Client: What chemical problem does this site pose?

Consultant: The target, a LytTR family transcriptional regulator from Emticicia, presents nonpolar side chains among exposed backbone groups. A binder has to cover the greasy surface while supplying hydrogen bonds to the polar atoms it takes away from water.

Client: Here is the target: MNTAKPILPNEIVYLEADQNYSILHLKNGHKSLSAFTLKHYHNKLGINHFLRIHRSFLLNPEYISDIYKAGGIFFIKMSNGKHIQVSRRKKLLVKNL

And the starting minibinder, of 82 residues: QRIFILTLLIKVPSMEEARRLAPEIERDFESGDRKIERVRRLVEEIEAALSRGGRVSEIGAQPVESEDGEVLLVVNIIFREN

Predicted complex (target, then binder):
Amino acid sequence: MNTAKPILPNEIVYLEADQNYSILHLKNGHKSLSAFTLKHYHNKLGINHFLRIHRSFLLNPEYISDIYKAGGIFFIKMSNGKHIQVSRRKKLLVKNL
Amino acid sequence: QRIFILTLLIKVPSMEEARRLAPEIERDFESGDRKIERVRRLVEEIEAALSRGGRVSEIGAQPVESEDGEVLLVVNIIFREN
């Protein structure tokens, strides 16, 4: 059994869905696995201020470094270099930033 | 109302064992398994150390098979602190 240091929400750059679990991408560059879904994190676990801009991504707005449009599609660049496409249904969330 | 997310990776012999243990962990550590007893003890120590009356809010467990064929039980424990 490997014991890990507890993670605070402000250490999370974004969460990514993977099959039946989630991946937490941390500000220190490490990844942590999670048994909870993005929906569960967003709705039940107290990080409802994170942005669900794509069905596979839940992002921390504190780590947005750029928001841009290419070919009519909005993208968000995270501070760790990740570019995430904003789904069409979620573009209003980006416009309110 | 601050939360902490603890992640534990428990190596188990098979997916069958992982699927058996997962609901026992989520149901407040009811198993007599030695690995689960260690998790329970760690959780109790953390709750005791939380100075503001924090406690376990939620436990999730998910079996995962790694690329090497190793079977892991991913356990997340959410602590909520006042």

How do they meet?

Consultant: The structures and binding changes all come from a computational model, not from measurement. On the binder's first strand, Ile5 pairs backbone to backbone with target Ile7, and Phe4 lies against target Pro6 and Leu8. Its second and third strands cover the region around target Leu33 to Phe36. Each trial makes replacements in the parent sequence, the best binder so far.

Client: How does Ile78 to Phe fare against the start?

Consultant: It is predicted to fare worse. On the third strand, Ile78 rests against target Phe36 and Leu45. The ring keeps the former but trades the latter for target Tyr41 and Lys44, while binder Ile3 loses target Pro9. The extra bulk may shift the fit.

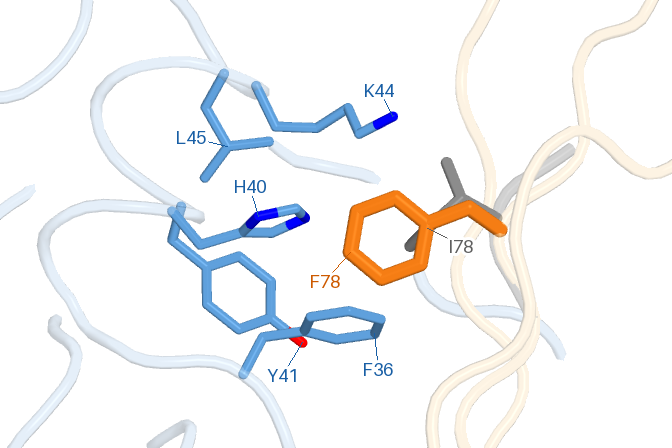
Ile78 to Phe, with the old side chain gray, the new one orange, and target residues, including Phe36, Tyr41 and Leu45, blue. Throughout, dashed lines are the polar contacts of just the one model drawn; the text goes by what most predictions agree on, which may be fewer bonds.

Client: Do Leu9 to Ile, Ile59 to Glu and Gly60 to Pro make a stronger partner?

Consultant: No, a far weaker one is predicted, with no reliable placement. The original residues only graze the target. Proline lacks a backbone NH and could disrupt the second strand, but its effect isn't isolated.

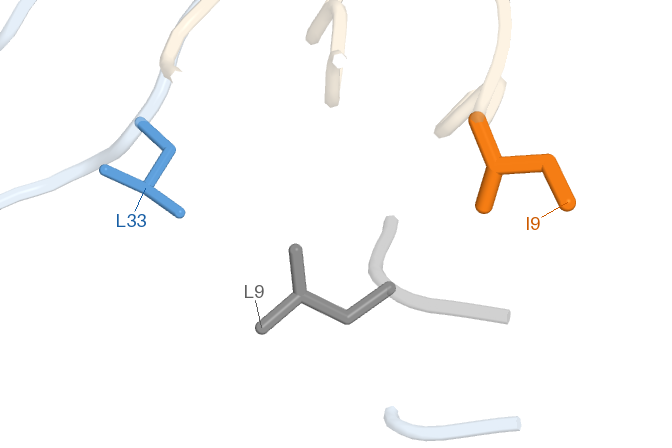
Leu9 to Ile near target Leu33, with the variant laid onto the parent's pose.

Client: Is binding preserved with Thr7 to Tyr and Arg80 to Gln?

Consultant: No, predicted binding drops sharply, and the pose is uncertain. First-strand Thr7 hydrogen-bonds to target Ser32 and the Leu33 backbone, whereas binder Arg80 makes only slight contact. Tyrosine may be too large for threonine's place.

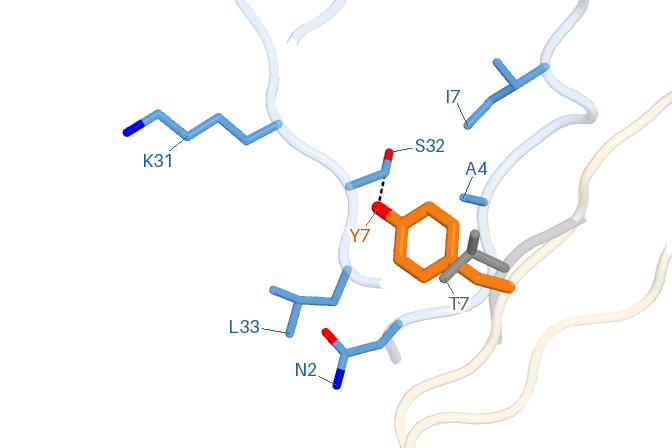
Thr7 to Tyr near target Ile7, Ser32 and Leu33.

Client: How does Thr7 to Phe with Glu58 to Phe fare?

Consultant: Far worse in the model, without a dependable pose. Phenylalanine's side chain can reproduce neither threonine's hydrogen bonding nor the bond from second-strand Glu58 to target His40. Either replacement could be responsible.

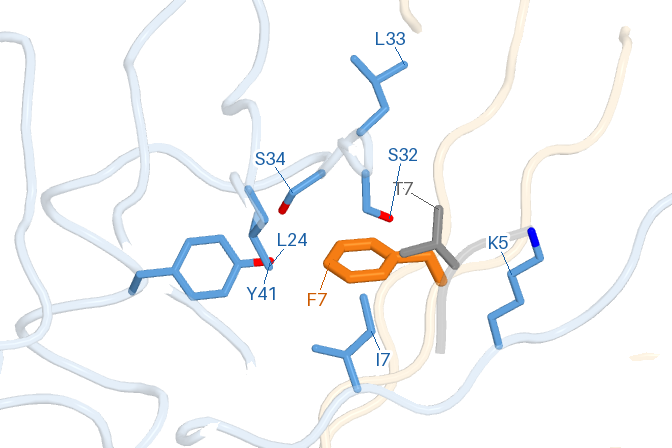
Thr7 to Phe near target Leu24, Ser32 and Leu33.

Client: Does Asn76 to Leu alone give a stronger partner?

Consultant: No, a far weaker one is expected. On the third strand, Asn76 hydrogen-bonds to target Ser34 and the backbone of Leu33 and Ala35. The variant has no convincing pose. Leucine is similar in size but nonpolar, so it probably leaves those groups unsatisfied.

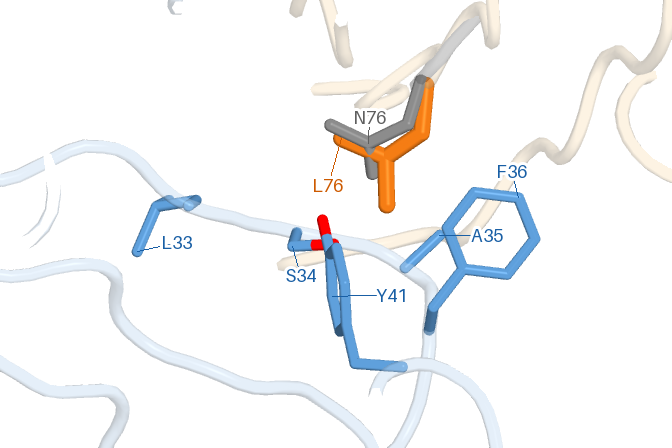
Asn76 to Leu, overlaid on the parent's pose, beside target Leu33, Ser34 and Ala35.

Client: Does binding hold up with Ala61 to Asp?

Consultant: No, it is predicted to fall. Either side chain at this second-strand position only brushes target Ala35, so the contacts don't explain the loss.

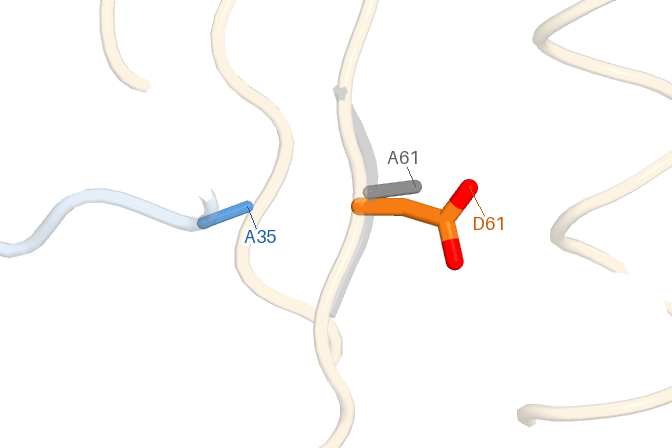
Ala61 to Asp beside target Ala35.

Client: How do Glu58 to Ser and Val74 to Thr fare?

Consultant: About equally, by prediction, so the parent sequence stays. Ser58 keeps the hydrogen bond to target His40 and adds contact with target Phe36. On the third strand, Thr74 largely gives up valine's packing against target Leu33 and Ser34. Gains and losses may cancel.

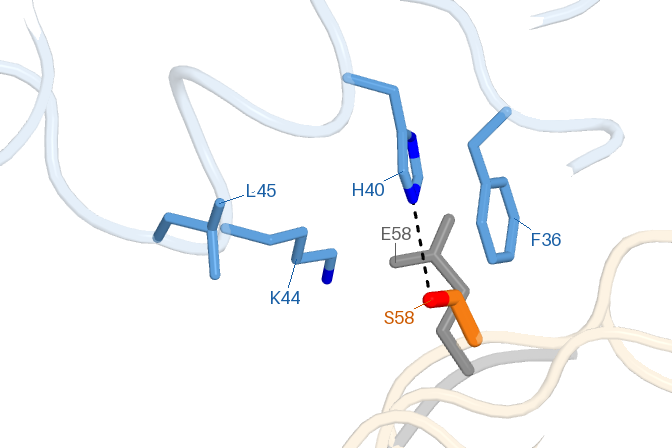
Glu58 to Ser near target Phe36 and His40.

Client: Do Arg38 to Tyr, Gln62 to Asp and Asn76 to Leu yield a stronger partner?

Consultant: No, a far weaker one in the model, with its position unresolved. In the parent sequence, helical Arg38 touches target Met1, and Gln62 meets target Asn20 and Ala35. Leu76, already damaging alone, could suffice to explain this.

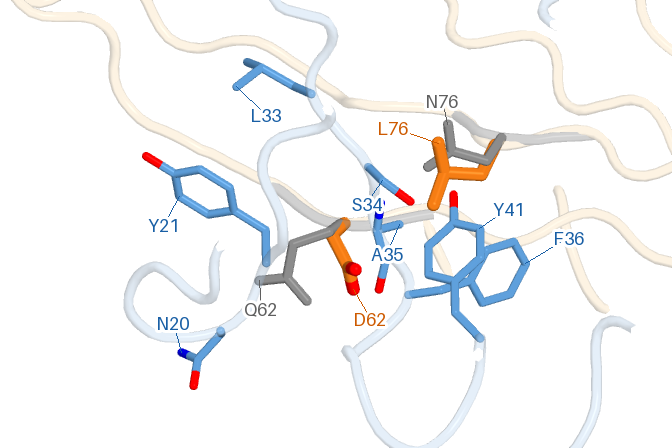
Asn76 to Leu and Gln62 to Asp, superimposed on the parent's pose, near target Asn20, Ser34 and Ala35.

Client: Is binding preserved with Phe4 to Leu, Lys35 to Asp and Asn76 to Leu?

Consultant: No, computed binding is greatly reduced, and no trustworthy pose emerges. The ring against target Pro6 and Leu8 is removed, while binder Lys35, in a loop, has no steady contact to lose. With Leu76 present, neither companion can be judged.

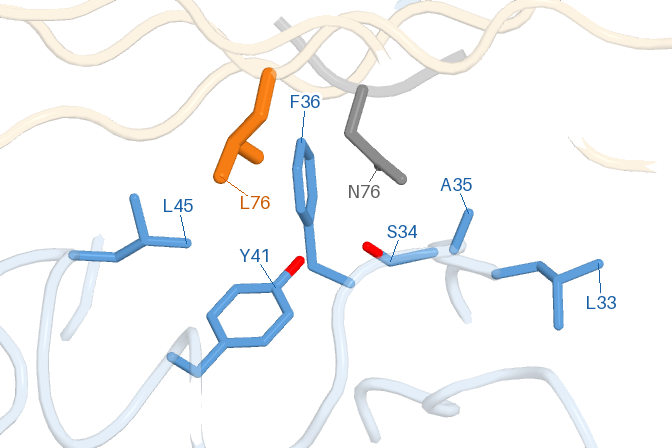
Asn76 to Leu near target Ser34, Ala35 and Phe36.

Client: How do Arg2 to Glu, Ile59 to Thr and Ala61 to Gly fare?

Consultant: Worse, the model suggests, with an uncertain placement. Arg2 originally leans on target Leu8, and the other two skim target Phe36 and Ala35. Glycine might loosen the second strand, but the causes can't be separated.

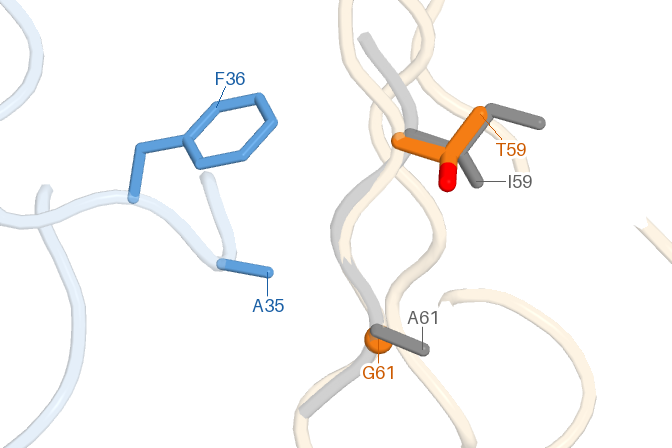
Ile59 to Thr and Ala61 to Gly beside target Ala35 and Phe36.

Client: Does the target get a stronger partner from Arg38 to Met, Glu58 to Tyr and Val74 to Trp?

Consultant: No, a far weaker one is predicted. Val74 sits against target Leu33 and Ser34, where tryptophan may not fit, although without a reliable pose that remains a guess.

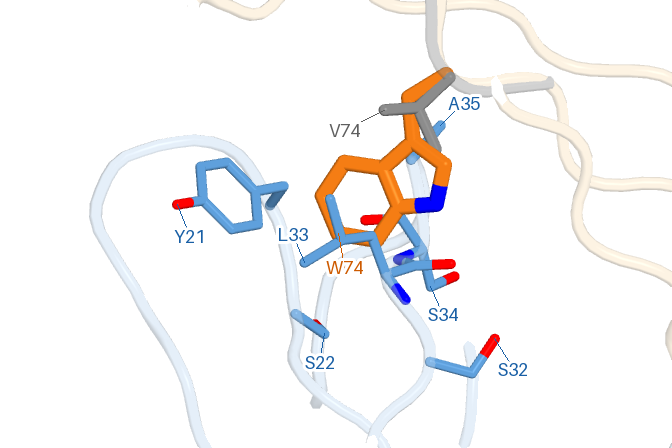
Val74 to Trp, laid onto the parent's pose, near target Tyr21, Leu33 and Ser34.

Client: Is binding preserved with Phe4 to Tyr?

Consultant: Preserved and greatly improved in the prediction, so this becomes the parent sequence. Tyr4 covers target Pro6 and Leu8 just as phenylalanine does. Elsewhere some contacts lapse, including binder Asn76's bond to the target Leu33 backbone. The hydroxyl may suit a partly exposed ring, but the contacts don't account for the gain.

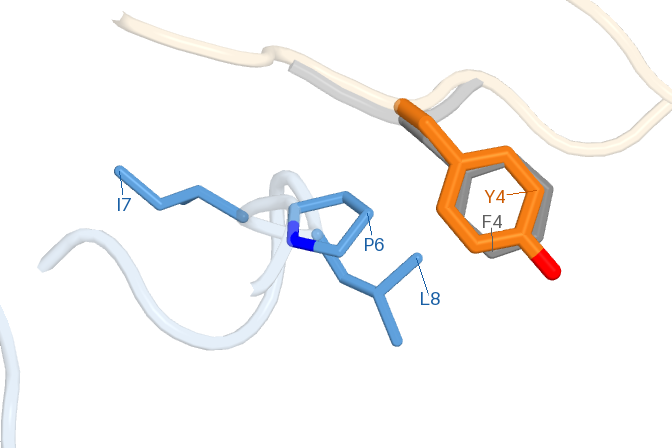
Phe4 to Tyr beside target Pro6, Ile7 and Leu8.

Client: How do Glu58 to Asp and Gly60 to Ala fare against that parent sequence?

Consultant: They are predicted to fare worse. Asp58 retains the bond to target His40, and Ala60 presses closer to target Ala35 and Phe36. However, binder Leu6 loses target Ala4, and binder Asn76 its bond to target Ser34. The added methyl may nudge the sheet out of position.

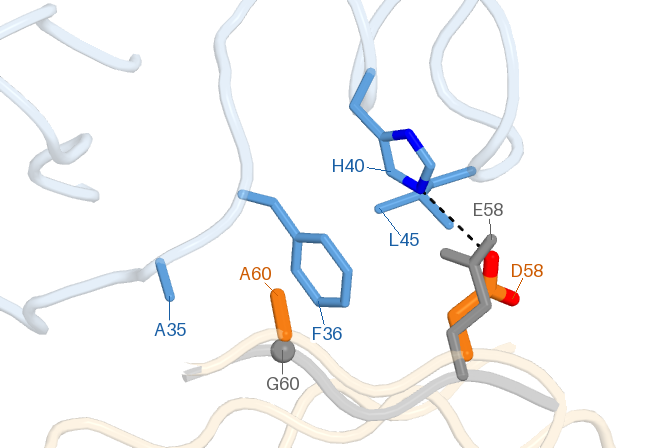
Glu58 to Asp and Gly60 to Ala near target Ala35, Phe36 and His40.

Client: Do Asn76 to Ser and Asn82 to Gln make a stronger partner?

Consultant: Yes, a stronger one is predicted, and both carry forward. Ser76 keeps the hydrogen bond to the target Ala35 backbone and nestles against that residue and target Phe36, while binder Thr7 and Val74 gain packing. Unlike leucine, serine is small and polar, which may allow a closer fit. Loop position 82 has no steady contact, making serine the likelier contributor, though it isn't tested alone.

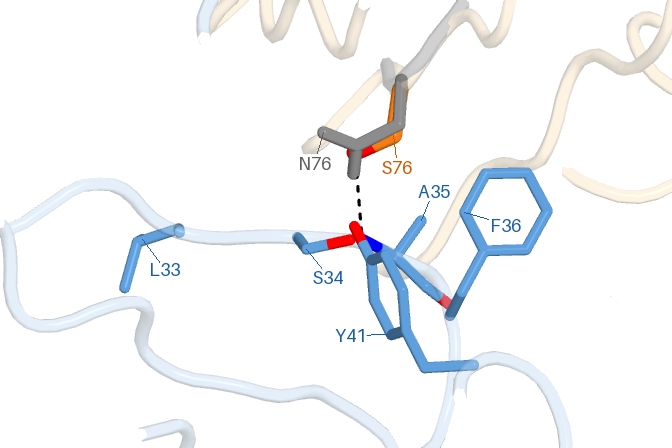
Asn76 to Ser beside target Ser34, Ala35 and Phe36.

Client: Is binding maintained with Thr7 to Ile, Arg38 to His and Ala61 to Lys?

Consultant: No, modelled binding falls steeply. Ile7 lies along target Ser32 to Ser34 but loses threonine's hydrogen bond to the target Leu33 backbone. His38 reaches target Met1, and Lys61 only grazes target Ala35. The missing hydroxyl is a plausible cause.

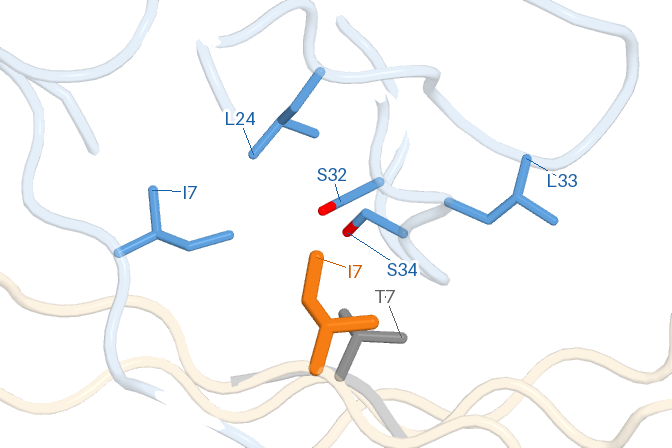
Thr7 to Ile near target Ser32, Leu33 and Ser34.

Client: How does Ile3 to Val with Gly60 to Leu fare?

Consultant: Far worse, by prediction. The shorter Val3 loosens the first strand's contact with target Pro9. Leu60 meets target Ala35 and Phe36, but binder Phe79 loses target Pro6. As with alanine, more contact at position 60 accompanies a poorer result, perhaps through crowding.

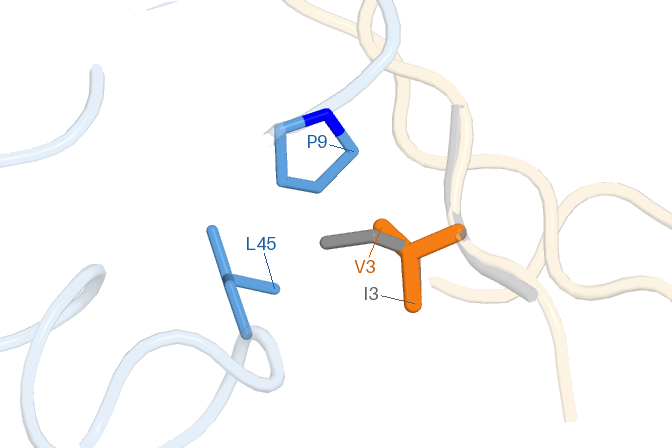
Ile3 to Val near target Pro9 and Leu45.

Client: Do Ile3 to Gln, Leu6 to Glu and Ile10 to Tyr give a stronger partner?

Consultant: No, a far weaker one is expected. Gln3 scarcely reaches target Pro9. Glu6 gains a hydrogen bond to the target Ala4 backbone but loses target Pro6, and Tyr10 makes no lasting contact. Polar side chains seem ill suited to covering these prolines.

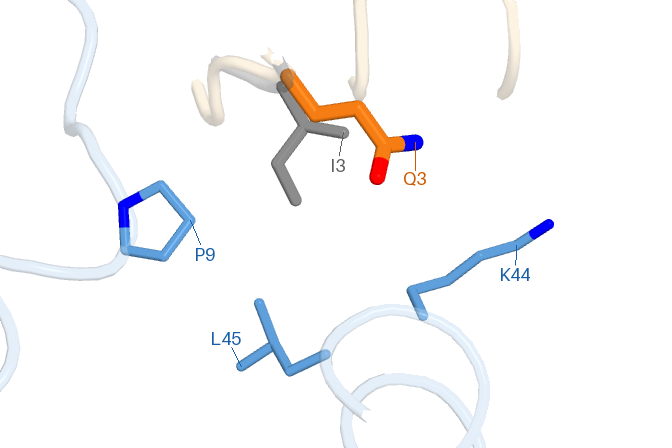
Ile3 to Gln near target Pro9, Lys44 and Leu45.

Client: Is binding preserved with Arg38 to Tyr, Glu58 to Ala and Val74 to Leu?

Consultant: Preserved and improved in the model, and all three enter the parent sequence. Leu74 keeps valine's contacts and extends to target Tyr21. Ala58 trades the bond to target His40 for packing against target Phe36, while Tyr38 has no steady contact. Better nonpolar coverage may explain the gain, but no single replacement can take the credit.

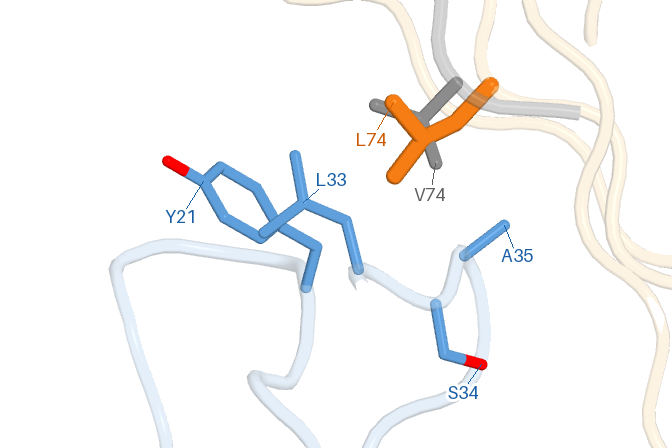
Val74 to Leu among target Tyr21, Leu33, Ser34 and Ala35.

Client: How do Leu9 to Tyr and Ser76 to Tyr fare?

Consultant: Far worse in the prediction, with no credible pose. In the parent sequence, Ser76 hydrogen-bonds to target Ser34 and the Ala35 backbone, whereas binder Leu9 has no stable contact. A ring at position 76 probably overfills the space.

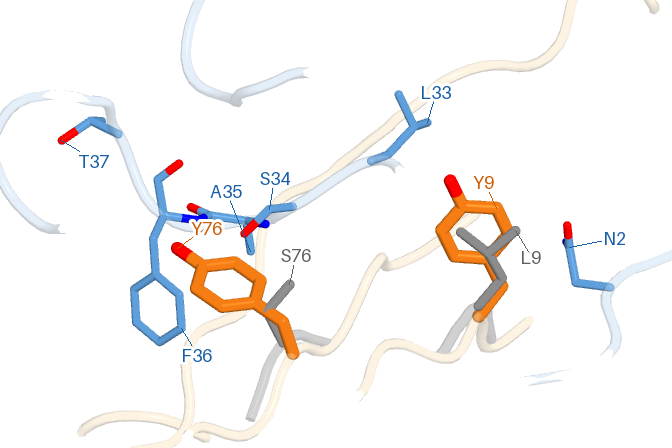
Ser76 to Tyr and Leu9 to Tyr, overlaid on the parent's pose, near target Leu33, Ser34, Ala35 and Phe36.

Client: Which design is best overall?

Consultant: The one carrying Tyr4, Tyr38, Ala58, Leu74, Ser76 and Gln82. It is predicted to bind far better than the start, with a confidently modelled interface.

Its sequence is: QRIYILTLLIKVPSMEEARRLAPEIERDFESGDRKIEYVRRLVEEIEAALSRGGRVSAIGAQPVESEDGEVLLLVSIIFREQ

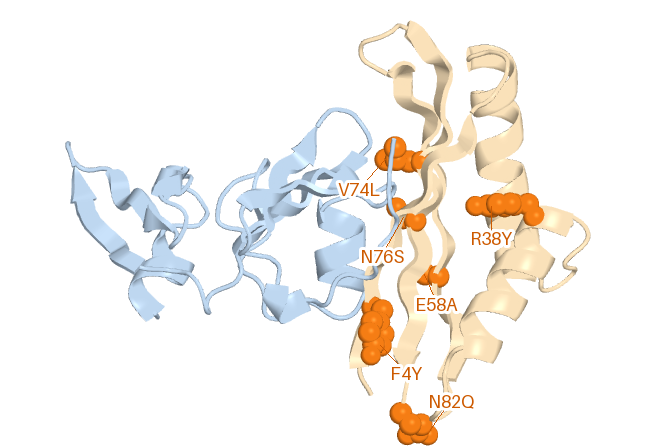
The final complex, with the target pale blue, the binder pale orange, and side chains that differ from the start as orange spheres.

Client: What does this target want from a binder?

Consultant: The predictions favor a first strand that pairs with target Ile7 through binder Ile5 and covers the target's prolines with nonpolar Ile3 and Leu6 and an aromatic residue at position 4. Tyrosine there gives the only gain traceable to a single replacement.

They also favor small hydroxyl side chains, binder Thr7 and Ser76, facing the backbone of target Leu33 and Ala35. Around these, aliphatic groups suit the surface: binder Leu74 by target Tyr21, and binder Ile78 and Ala58 by target Phe36. Position 58 appears not to need a charge.

The predictions argue against leucine at binder position 76, phenylalanine at 78 and aspartate at 61. More tentatively, because those replacements come in groups, they disfavor rings at 7, 74 or 76, losing the hydroxyl at 7, polar residues at 3 and 6, and enlarging Gly60.